The target was peptidyl-tRNA hydrolase from the Asgard group.

Target sequence: MDLEEIITLELKQVLILRKDLKMSKGKAAAQASHAAVSAAIKMMRQNPALFNKWWNGGQMKVVLAVESETQLEEIESRIRRSGVFVAKINDAGRTQLPPGTTTALGIGPHNQLEIEKITSTLKLY

Starting nanobody, numbered sequentially along the chain: QVQLQESGGGLVQAGSSLRLACAATGSVYIINVMGWYRQAPGKQRGMVAIIASSGRTSYADSVKGRFTISRDNAKNTVYLQMNSLKPEDTATYYCHAYSRRYASGKLVKQHYWGQGTQVTVSS

Folding the sequences together gives this model.
């Protein structure tokens, strides 16, 4: 198996958080966790073969940042149009954020090269 | 920009073992695959072993069963355990990192190389 073949098999989950909300470390971790679990459960139900490859391959994740709700909505729309599962995480109103505020997205697991076409310009959280 | 630093080379007798290490620094989040290549004088540089972030590996036929590549993702470090060394394994061993990503809508492929570490296996 050569360099290009090995890379085409890689799967990851992408978590996107709103950096503009300036969430505390603990809240950001909780929102990322909600996104990861919600996306993983959807994938386990709808594509168990792909889920199991990711699960058994170490559950690779990357956490990326957006700077506005508009940027987050643009990313979400592009991901859904590509046919990839996305979980949208809203704040339940138990914080100082307005109820229904979108805080995070959970994407995949999915082929990392395909997700990267959409997320390649985002920075790490 | 990614920097690679190899360590662990040396002179050993045939049948001995060595462990190479390669630490990656800089923009390590862009790396998809790391590995080891080797080059003997007068020969082209050839793949020895590669490892993806998932831990999936591939080996050159000449080293299968003798060499083991492993990765510590937390340290961004890869290791090459070389057992049952033969004089034919004598070469400069280079750490390699590969990035394949989209940047501003374009597919970008980048290769990063270490400075090399000499492995010499005497009979």
């Amino acid at each position: 198996m050569d360099l290009e073949e090995i890379i085409t098999l890689e799967l990851k989950q992408v978590l996107i958080l709103r950096k503009d909300l300036k969430m505390s470390k603990g809240k950001a971790a909780a929102q990322a966790s909600h996104a990861a679990v919600s996306a993983a459960i959807k994938m386990m139900r709808q594509n168990p073969a792909l889920f199991n490859k990711w699960w058994n391959g170490g559950q690779m994740k990357v956490v990326l940042a957006v700077e506005s709700e508009t940027q987050l909505e643009e990313i979400e729309s592009r991901i859904r149009r590509s046919g990839v599962f996305v979980a949208k995480i809203n704040d339940a109103g138990r914080t100082q954020l307005p109820p229904g505020t979108t805080t995070a997205l959970g994407i995949g697991p999915h082929n990392q090269l395909e997700i990267e076409k959409i997320t390649s310009t985002l920075k790490l959280y | 920009q990614v920097q690679l630093q190899e360590s662990g080379g040396g002179l050993v007798q045939a049948g001995s073992s060595l462990r190479l290490a390669c630490a990656a620094t800089g923009s390590v989040y862009i790396i998809n695959v790391m590995g080891w290549y080797r080059q003997a004088p007068g020969k082209q540089r050839g793949m020895v072993a590669i490892i993806a972030s998932s831990g999936r590996t591939s080996y050159a036929d000449s080293v299968k069963g003798r060499f083991t590549i492993s990765r510590d993702n937390a340290k961004n470090t890869v290791y090459l355990q070389m057992n049952s060394l033969k004089p034919e394994d004598t070469a400069t061993y280079y750490c390699h990192a590969y990035s394949r990503r989209y940047a501003s809508g374009k597919l970008v492929k980048q290769h990063y190389w270490g400075q090399g570490t000499q492995v010499t296996v005497s009979s």

All structures and binding outcomes here were computed, and none was measured in an experiment.

The first mutant carried Thr57→Arg in the binder's CDR2, where threonine only grazed the target's Met1 and Ile6. This variant was predicted to bind about as well as the starting design, which remained the baseline, the best design so far. Arginine merely brushed target Ile6, suggesting that the position was too peripheral to matter much.

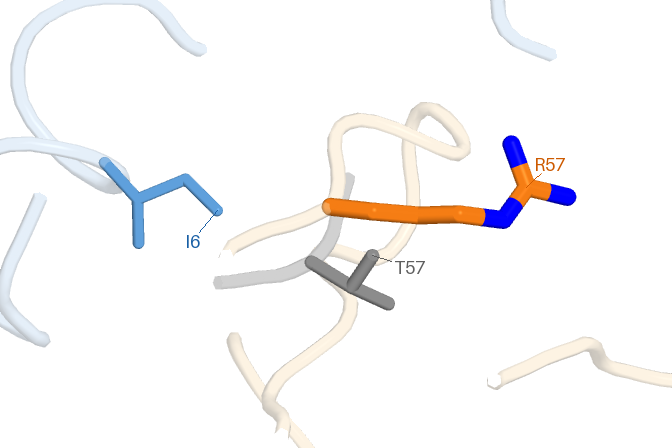
Thr57→Arg, with the old side chain in gray, the new one in orange and target Ile6 in blue. These views use one predicted model apiece and draw its polar contacts as dashes; some don't hold up in repeat predictions, and the text doesn't count them.

Two CDR3 swaps came next, Tyr98→Ile and Ser104→Asn. Tyrosine lay against target Leu3, Glu4 and Ile7 and hydrogen-bonded to Glu4, while serine skimmed Ser120 and Thr121. Engineered into the baseline, the pair greatly loosened predicted binding. The mutant could not be placed reliably on the target. Losing tyrosine's ring and hydroxyl was a plausible cause, but neither swap was tested alone.

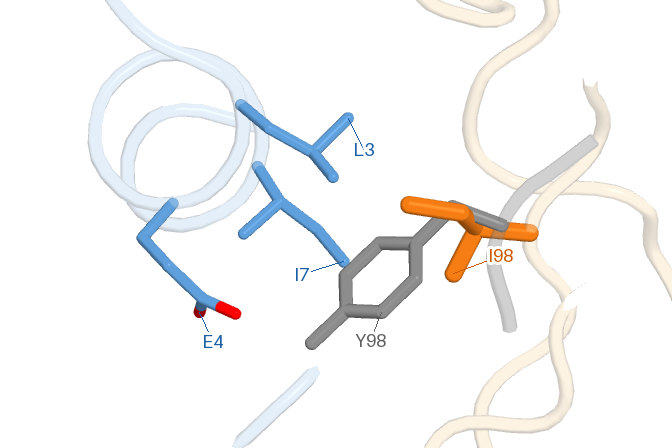
Tyr98→Ile laid onto the earlier pose, with target Leu3, Glu4 and Ile7.

Arg101→Asn replaced a CDR3 residue in faint contact with target Glu116. When it was introduced, the modelled complex was tighter, and this mutant became the baseline. Asparagine hydrogen-bonded to target Lys12. Binder Tyr29 and Ser53 gained backbone hydrogen bonds to target Lys61 and Glu10, respectively, though some packing on Ile7 and Glu10 was lost. Removing a long, positive side chain near a lysine may have let the loop settle.

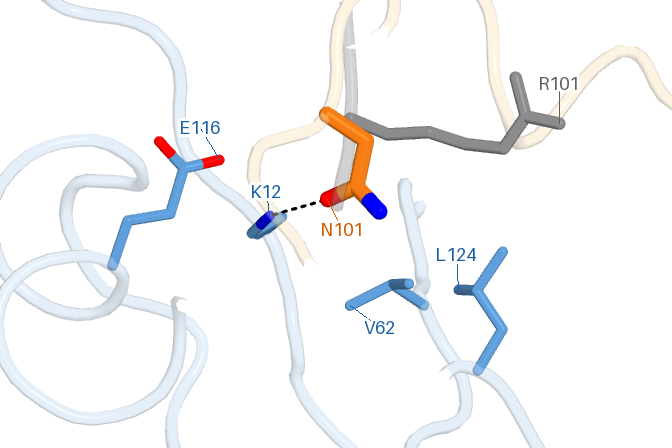
Arg101→Asn with target Lys12, Val62, Glu116 and Leu124, the old binder laid onto the new pose.

Ala52→Trp enlarged a CDR2 residue that rested on target Ile6. Were the binder to take on this swap, the predicted result would be a large loss of binding. No dependable arrangement of the complex emerged. Alanine sat close to the target's N-terminal helix, where there was probably no room for an indole ring.

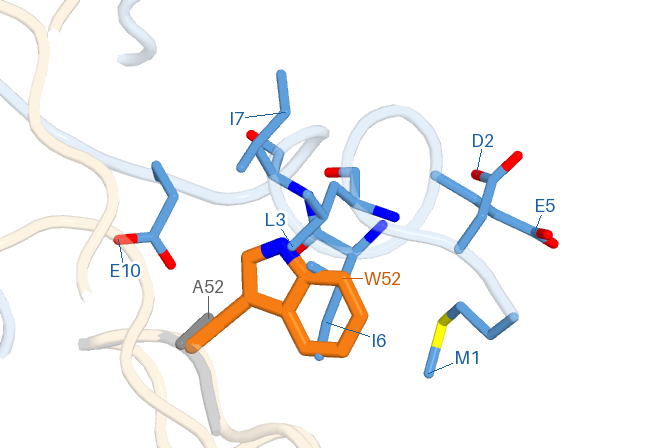
Ala52→Trp laid onto the earlier pose, with target residues including Leu3, Ile6, Ile7 and Glu10.

Tyr29→Arg in CDR1 was paired with Ala103→Val in CDR3. Tyrosine shared a backbone hydrogen bond with target Lys61, and alanine leaned on target Leu124. The double variant was predicted to be a weaker binder than the baseline. Neither new residue kept a consistent contact. Either added charge or added bulk might have disturbed the fit, and their effects could not be separated.

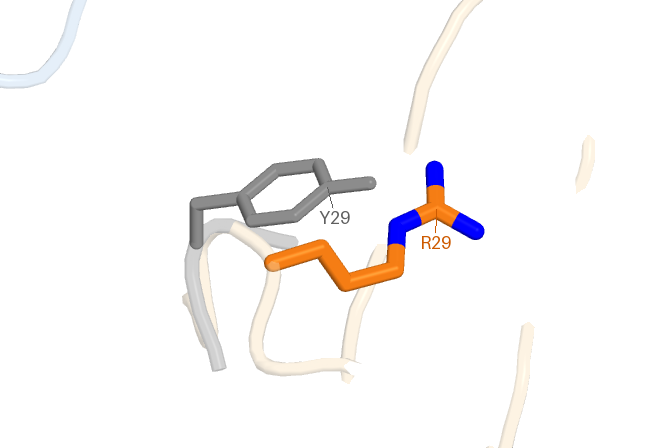
Tyr29→Arg, the old binder laid onto the new pose, with no target residue near enough to draw.

Ser104→Leu altered a CDR3 residue whose backbone now hydrogen-bonded to the backbones of target Ser120 and Leu122. Built into the baseline, the swap loosened computed binding. Leucine found no lasting contact, and the binder shifted on the target. Backbone pairing requires two chains to approach closely, which the larger side chain may have hindered.

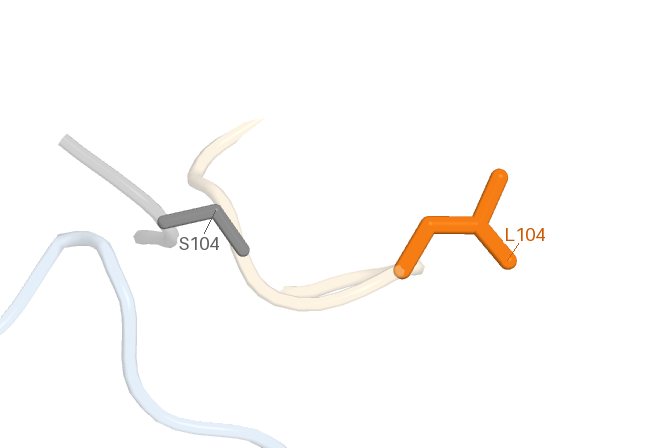
Ser104→Leu, the old binder laid onto the new pose, with no target residue within drawing range.

In CDR2, Ser58→Phe replaced a serine that touched target Met1 and hydrogen-bonded to its backbone. With this swap introduced, the predicted complex was weaker. Phenylalanine lay against target Met1 and Ile6, but the hydrogen bond vanished, and binder Val33 and Ala52 lost their packing with Ile6. The ring seemed to gain its contact at its neighbours' expense.

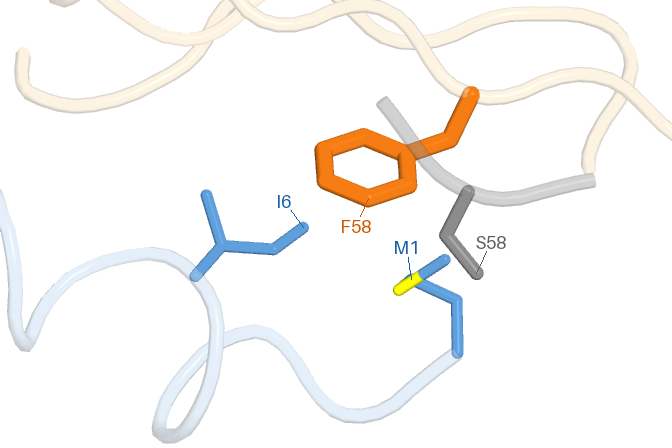
Ser58→Phe with target Met1 and Ile6.

Arg100→Gln changed a CDR3 residue that lay along target Ile7 and formed a salt bridge with Glu116. Were the binder to adopt it, a large loss of binding would be expected. Glutamine only brushed target Ile7, Gln112 and Glu116, and the binder changed position. Being shorter and neutral, it could not replace the salt bridge, which probably helped to orient the loop.

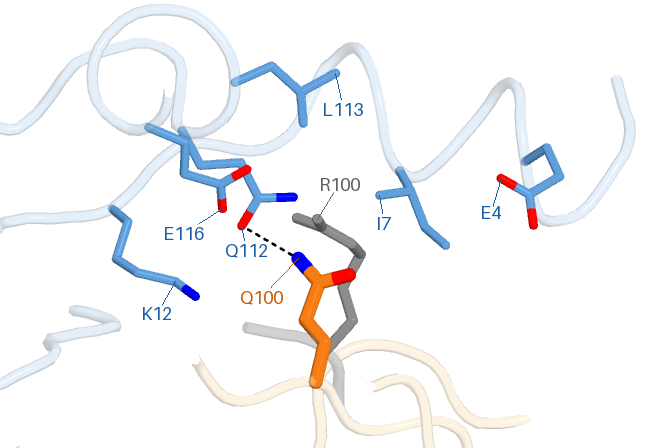
Arg100→Gln with target residues including Ile7, Gln112 and Glu116.

Thr57→Asp in CDR2 came with Asn101→His in CDR3. Threonine lightly touched target Met1 and Ile6, and asparagine hydrogen-bonded to target Lys12. This variant was about equal to the baseline in predicted binding and was not kept. Aspartate stayed peripheral, and histidine made no stable contact. The bond to Lys12 thus looked dispensable, suggesting that the earlier gain at position 101 owed more to removing arginine.

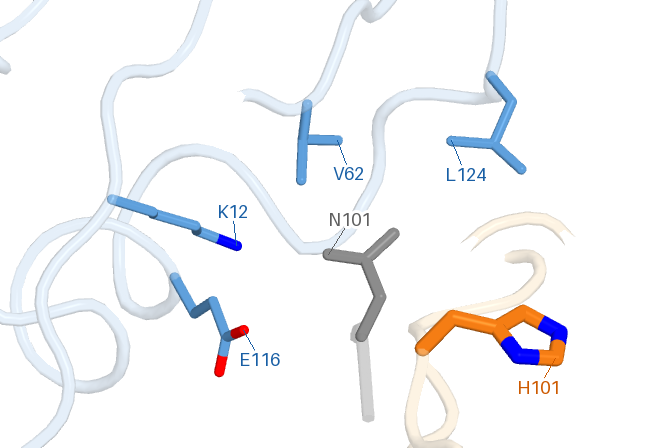
Asn101→His with target Lys12, Val62, Glu116 and Leu124.

Ile51→Leu and Arg56→Met both fell in CDR2. Isoleucine had no regular target contact, whereas arginine lay against target Ile6 and Leu9 and hydrogen-bonded to Thr8 and the backbones of Glu5 and Ile6. Engineered into the baseline, the swaps loosened modelled binding. Leucine stayed off the target, and methionine touched target Met1 and Leu9 without hydrogen bonding. Losing a positive charge near the helix's end may have mattered, although leucine could also have contributed.

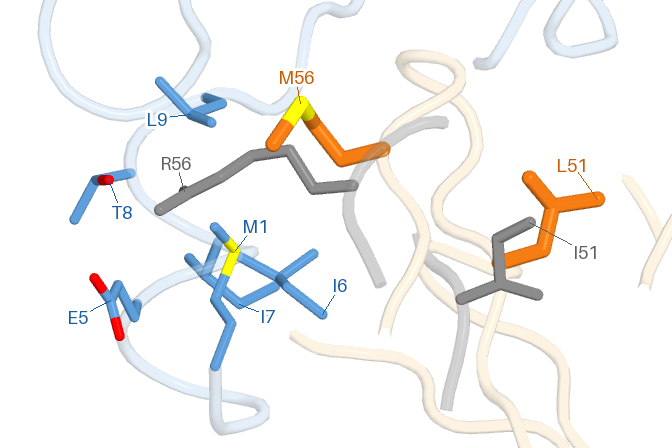
Arg56→Met and Ile51→Leu with target Met1 and Glu5 through Leu9.

Another mutant combined Tyr102→Ala and Ser104→Val in CDR3. Tyrosine packed against target Glu116 and Ser120, with a backbone hydrogen bond to Glu116, and serine paired with the backbones of Ser120 and Leu122. When both swaps were introduced, the computed complex was weaker. Valine preserved the pairing and added contact with target Lys123, while alanine retained only packing on Glu116. That pointed to the missing ring, without proving it responsible.

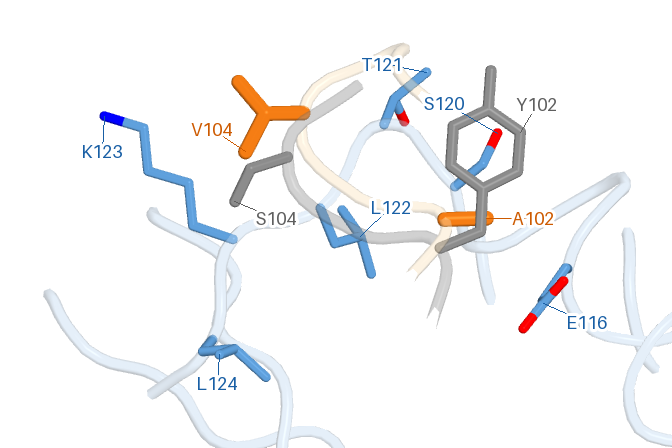
Ser104→Val and Tyr102→Ala with target Glu116 and Ser120 through Leu124.

Arg100→Met returned to the CDR3 arginine that met target Ile7 and formed the salt bridge with Glu116. Were the binder to take on methionine here, the predicted loss of binding would be large. Methionine settled against target Glu4 and Ile7, and the binder moved. Polar and hydrophobic replacements had now both fared poorly, strengthening the inference that the charge mattered.

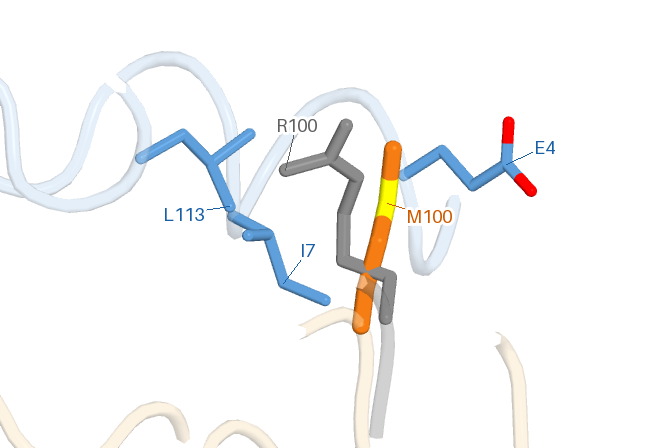
Arg100→Met with target Glu4, Ile7 and Leu113, the old binder laid onto the new pose.

Val28→Ile lengthened a CDR1 residue with no persistent target contact. The variant was essentially no different from the baseline in predicted binding and was not carried forward. Isoleucine also stayed clear of the target, which likely explained the tolerance.

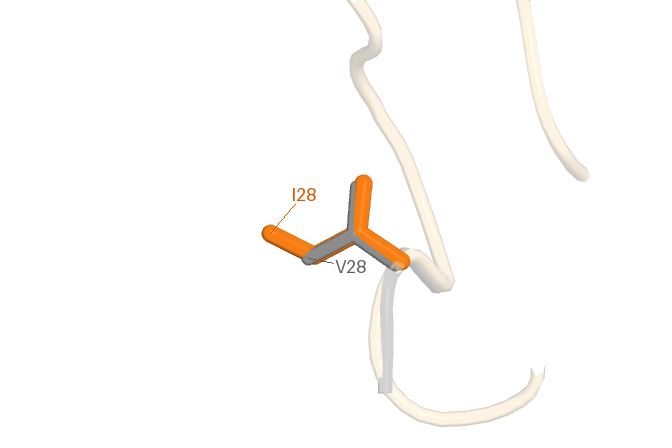
Val28→Ile, with no target residue close enough to show.

Ser54→Gly removed a CDR2 side chain at a position that hydrogen-bonded to target Glu10 through both hydroxyl and backbone. Placed in the baseline, the swap preserved predicted binding, and the baseline stood. Glycine kept the backbone bond, so the hydroxyl appeared to add little.

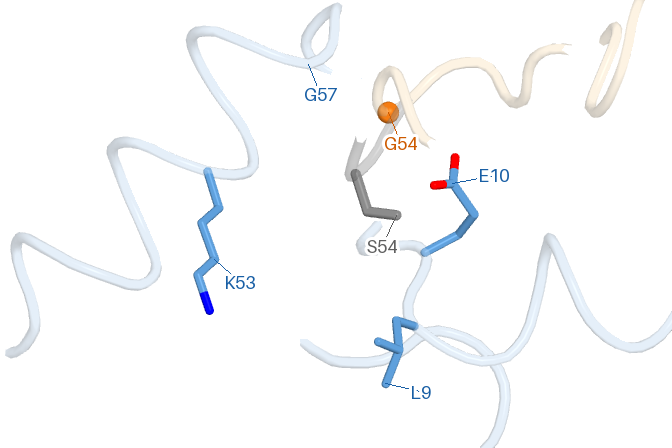
Ser54→Gly with target Leu9, Glu10, Lys53 and Gly57.

Ile31→Leu changed the branching of a CDR1 residue that just reached target Met60. When it was introduced, the modelled complex was weaker. Leucine made no steady contact, and binder Tyr29 and Asn32 lost hydrogen bonds to target Lys61 and Gln112. Those bonds had also disappeared in tolerated mutants, so the contacts did not explain the result.

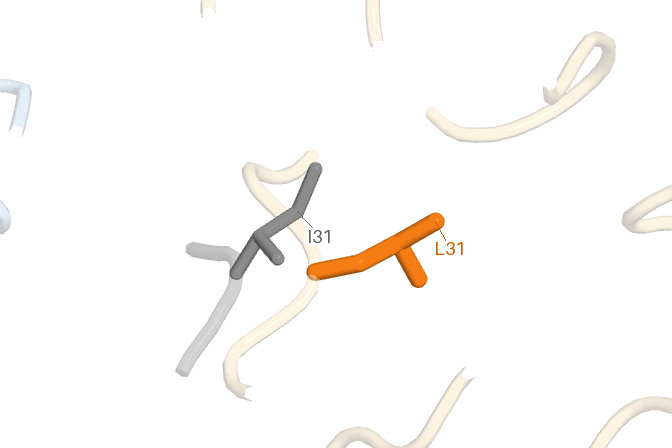
Ile31→Leu, with no target residue near enough to appear.

Arg56→Lys in CDR2 was joined by Ser104→Gly in CDR3. Arginine held target Glu5, Ile6, Thr8 and Leu9 through hydrogen bonds or packing, and serine paired with target Ser120 and Leu122. Were the binder to take on both, little change in binding would be expected, and neither was kept. Glycine maintained the backbone pairing, while lysine lay against target Met1, Ile6 and Leu9 without arginine's hydrogen bonds. Set beside the methionine mutant, this hinted that charge mattered more than those bonds at position 56.

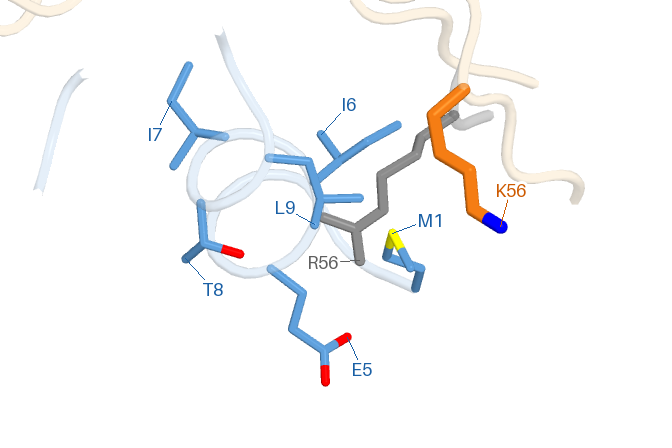
Arg56→Lys with target Met1 and Glu5 through Leu9.

Gly105→Leu and Lys109→Leu were both in CDR3. Glycine shared a backbone hydrogen bond with target Ser120, and lysine formed a salt bridge with target Glu4. This variant was predicted to be a much weaker binder than the baseline. Both interactions disappeared as the binder shifted, with Leu105 skimming target Ser120 and Thr121 and Leu109 resting on target Ile7. The new hydrophobic contact apparently could not compensate, though each swap's share was unknown.

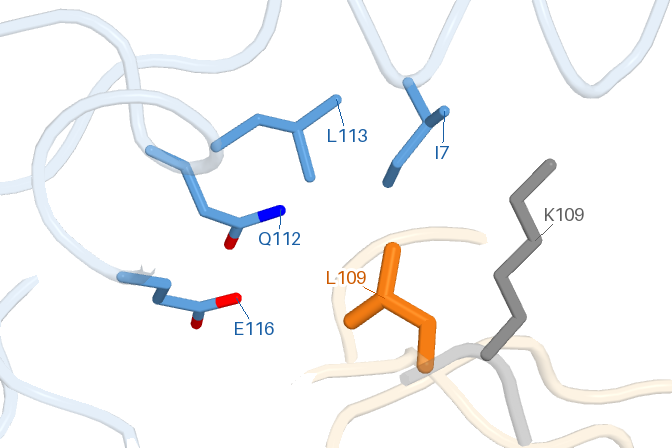
Lys109→Leu with target Ile7, Gln112, Leu113 and Glu116, the old binder laid onto the new pose.

Val33→Ala in CDR1 was combined with His96→Ile in CDR3. Valine sat against target Leu3 and Ile6, and histidine also met Leu3. When the two were introduced, the predicted complex was tighter, and the mutant became the baseline. Isoleucine kept the contact with Leu3, while alanine only grazed the helix. Binder Tyr29 traded its bond to target Lys61 for packing on Val62 and Leu124 and a hydrogen bond to the Val63 backbone. Isoleucine may have suited the nonpolar Leu3, and alanine may have made room, but only the pair could be credited.

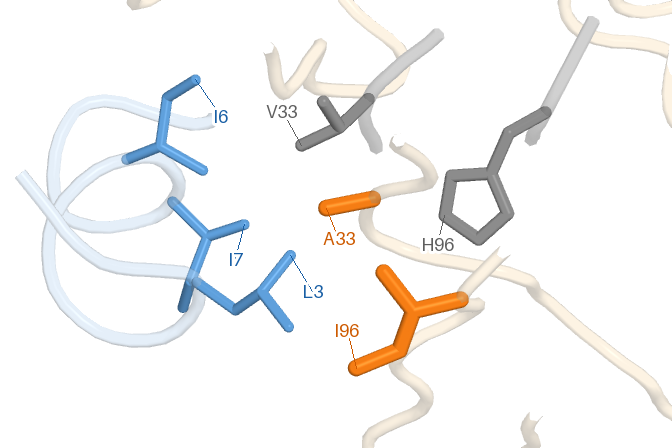
Val33→Ala and His96→Ile with target Leu3, Ile6 and Ile7.

The best design overall carried Val33→Ala, His96→Ile and Arg101→Asn. It was predicted to bind far better than the starting nanobody, with a confidently modelled interface.

Final sequence: QVQLQESGGGLVQAGSSLRLACAATGSVYIINAMGWYRQAPGKQRGMVAIIASSGRTSYADSVKGRFTISRDNAKNTVYLQMNSLKPEDTATYYCIAYSRNYASGKLVKQHYWGQGTQVTVSS

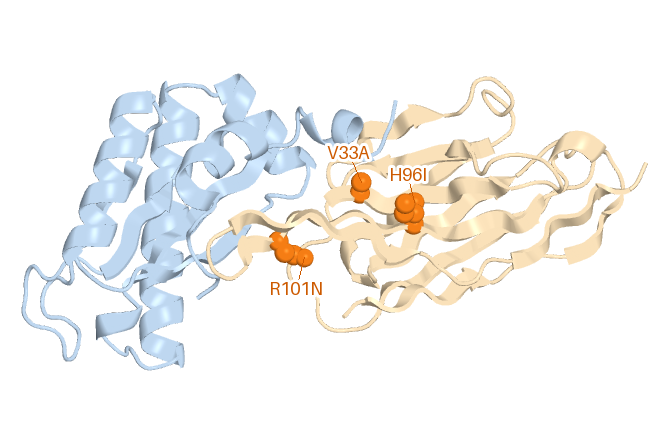
The final complex, with the target pale blue, the binder pale orange and the side chains changed from the start as orange spheres.

The predictions favored a binder that gripped both the target's N-terminal helix and its C-terminal region. At the helix, that meant nonpolar binder Ile50 and Ile96 against target Leu3, small residues at positions 33 and 52, serine at 58, and probably a long, positive side chain at 56. Binder Tyr98 and Lys109 supplied polar partners for target Glu4, although each was changed only alongside another swap.

Toward the C-terminus, the predictions favored binder Arg100 opposite target Glu116, asparagine or possibly histidine at 101, and compact residues at 104 and 105, where the loop ran beside the target's backbone. Binder Tyr29 and Tyr102 covered target Val62 and Leu124 with aromatic rings. The changes to avoid were bulky side chains at 52 and 58, leucine at 31 or 104, and exchanging the salt-bridging residues for neutral ones, most clearly at position 100.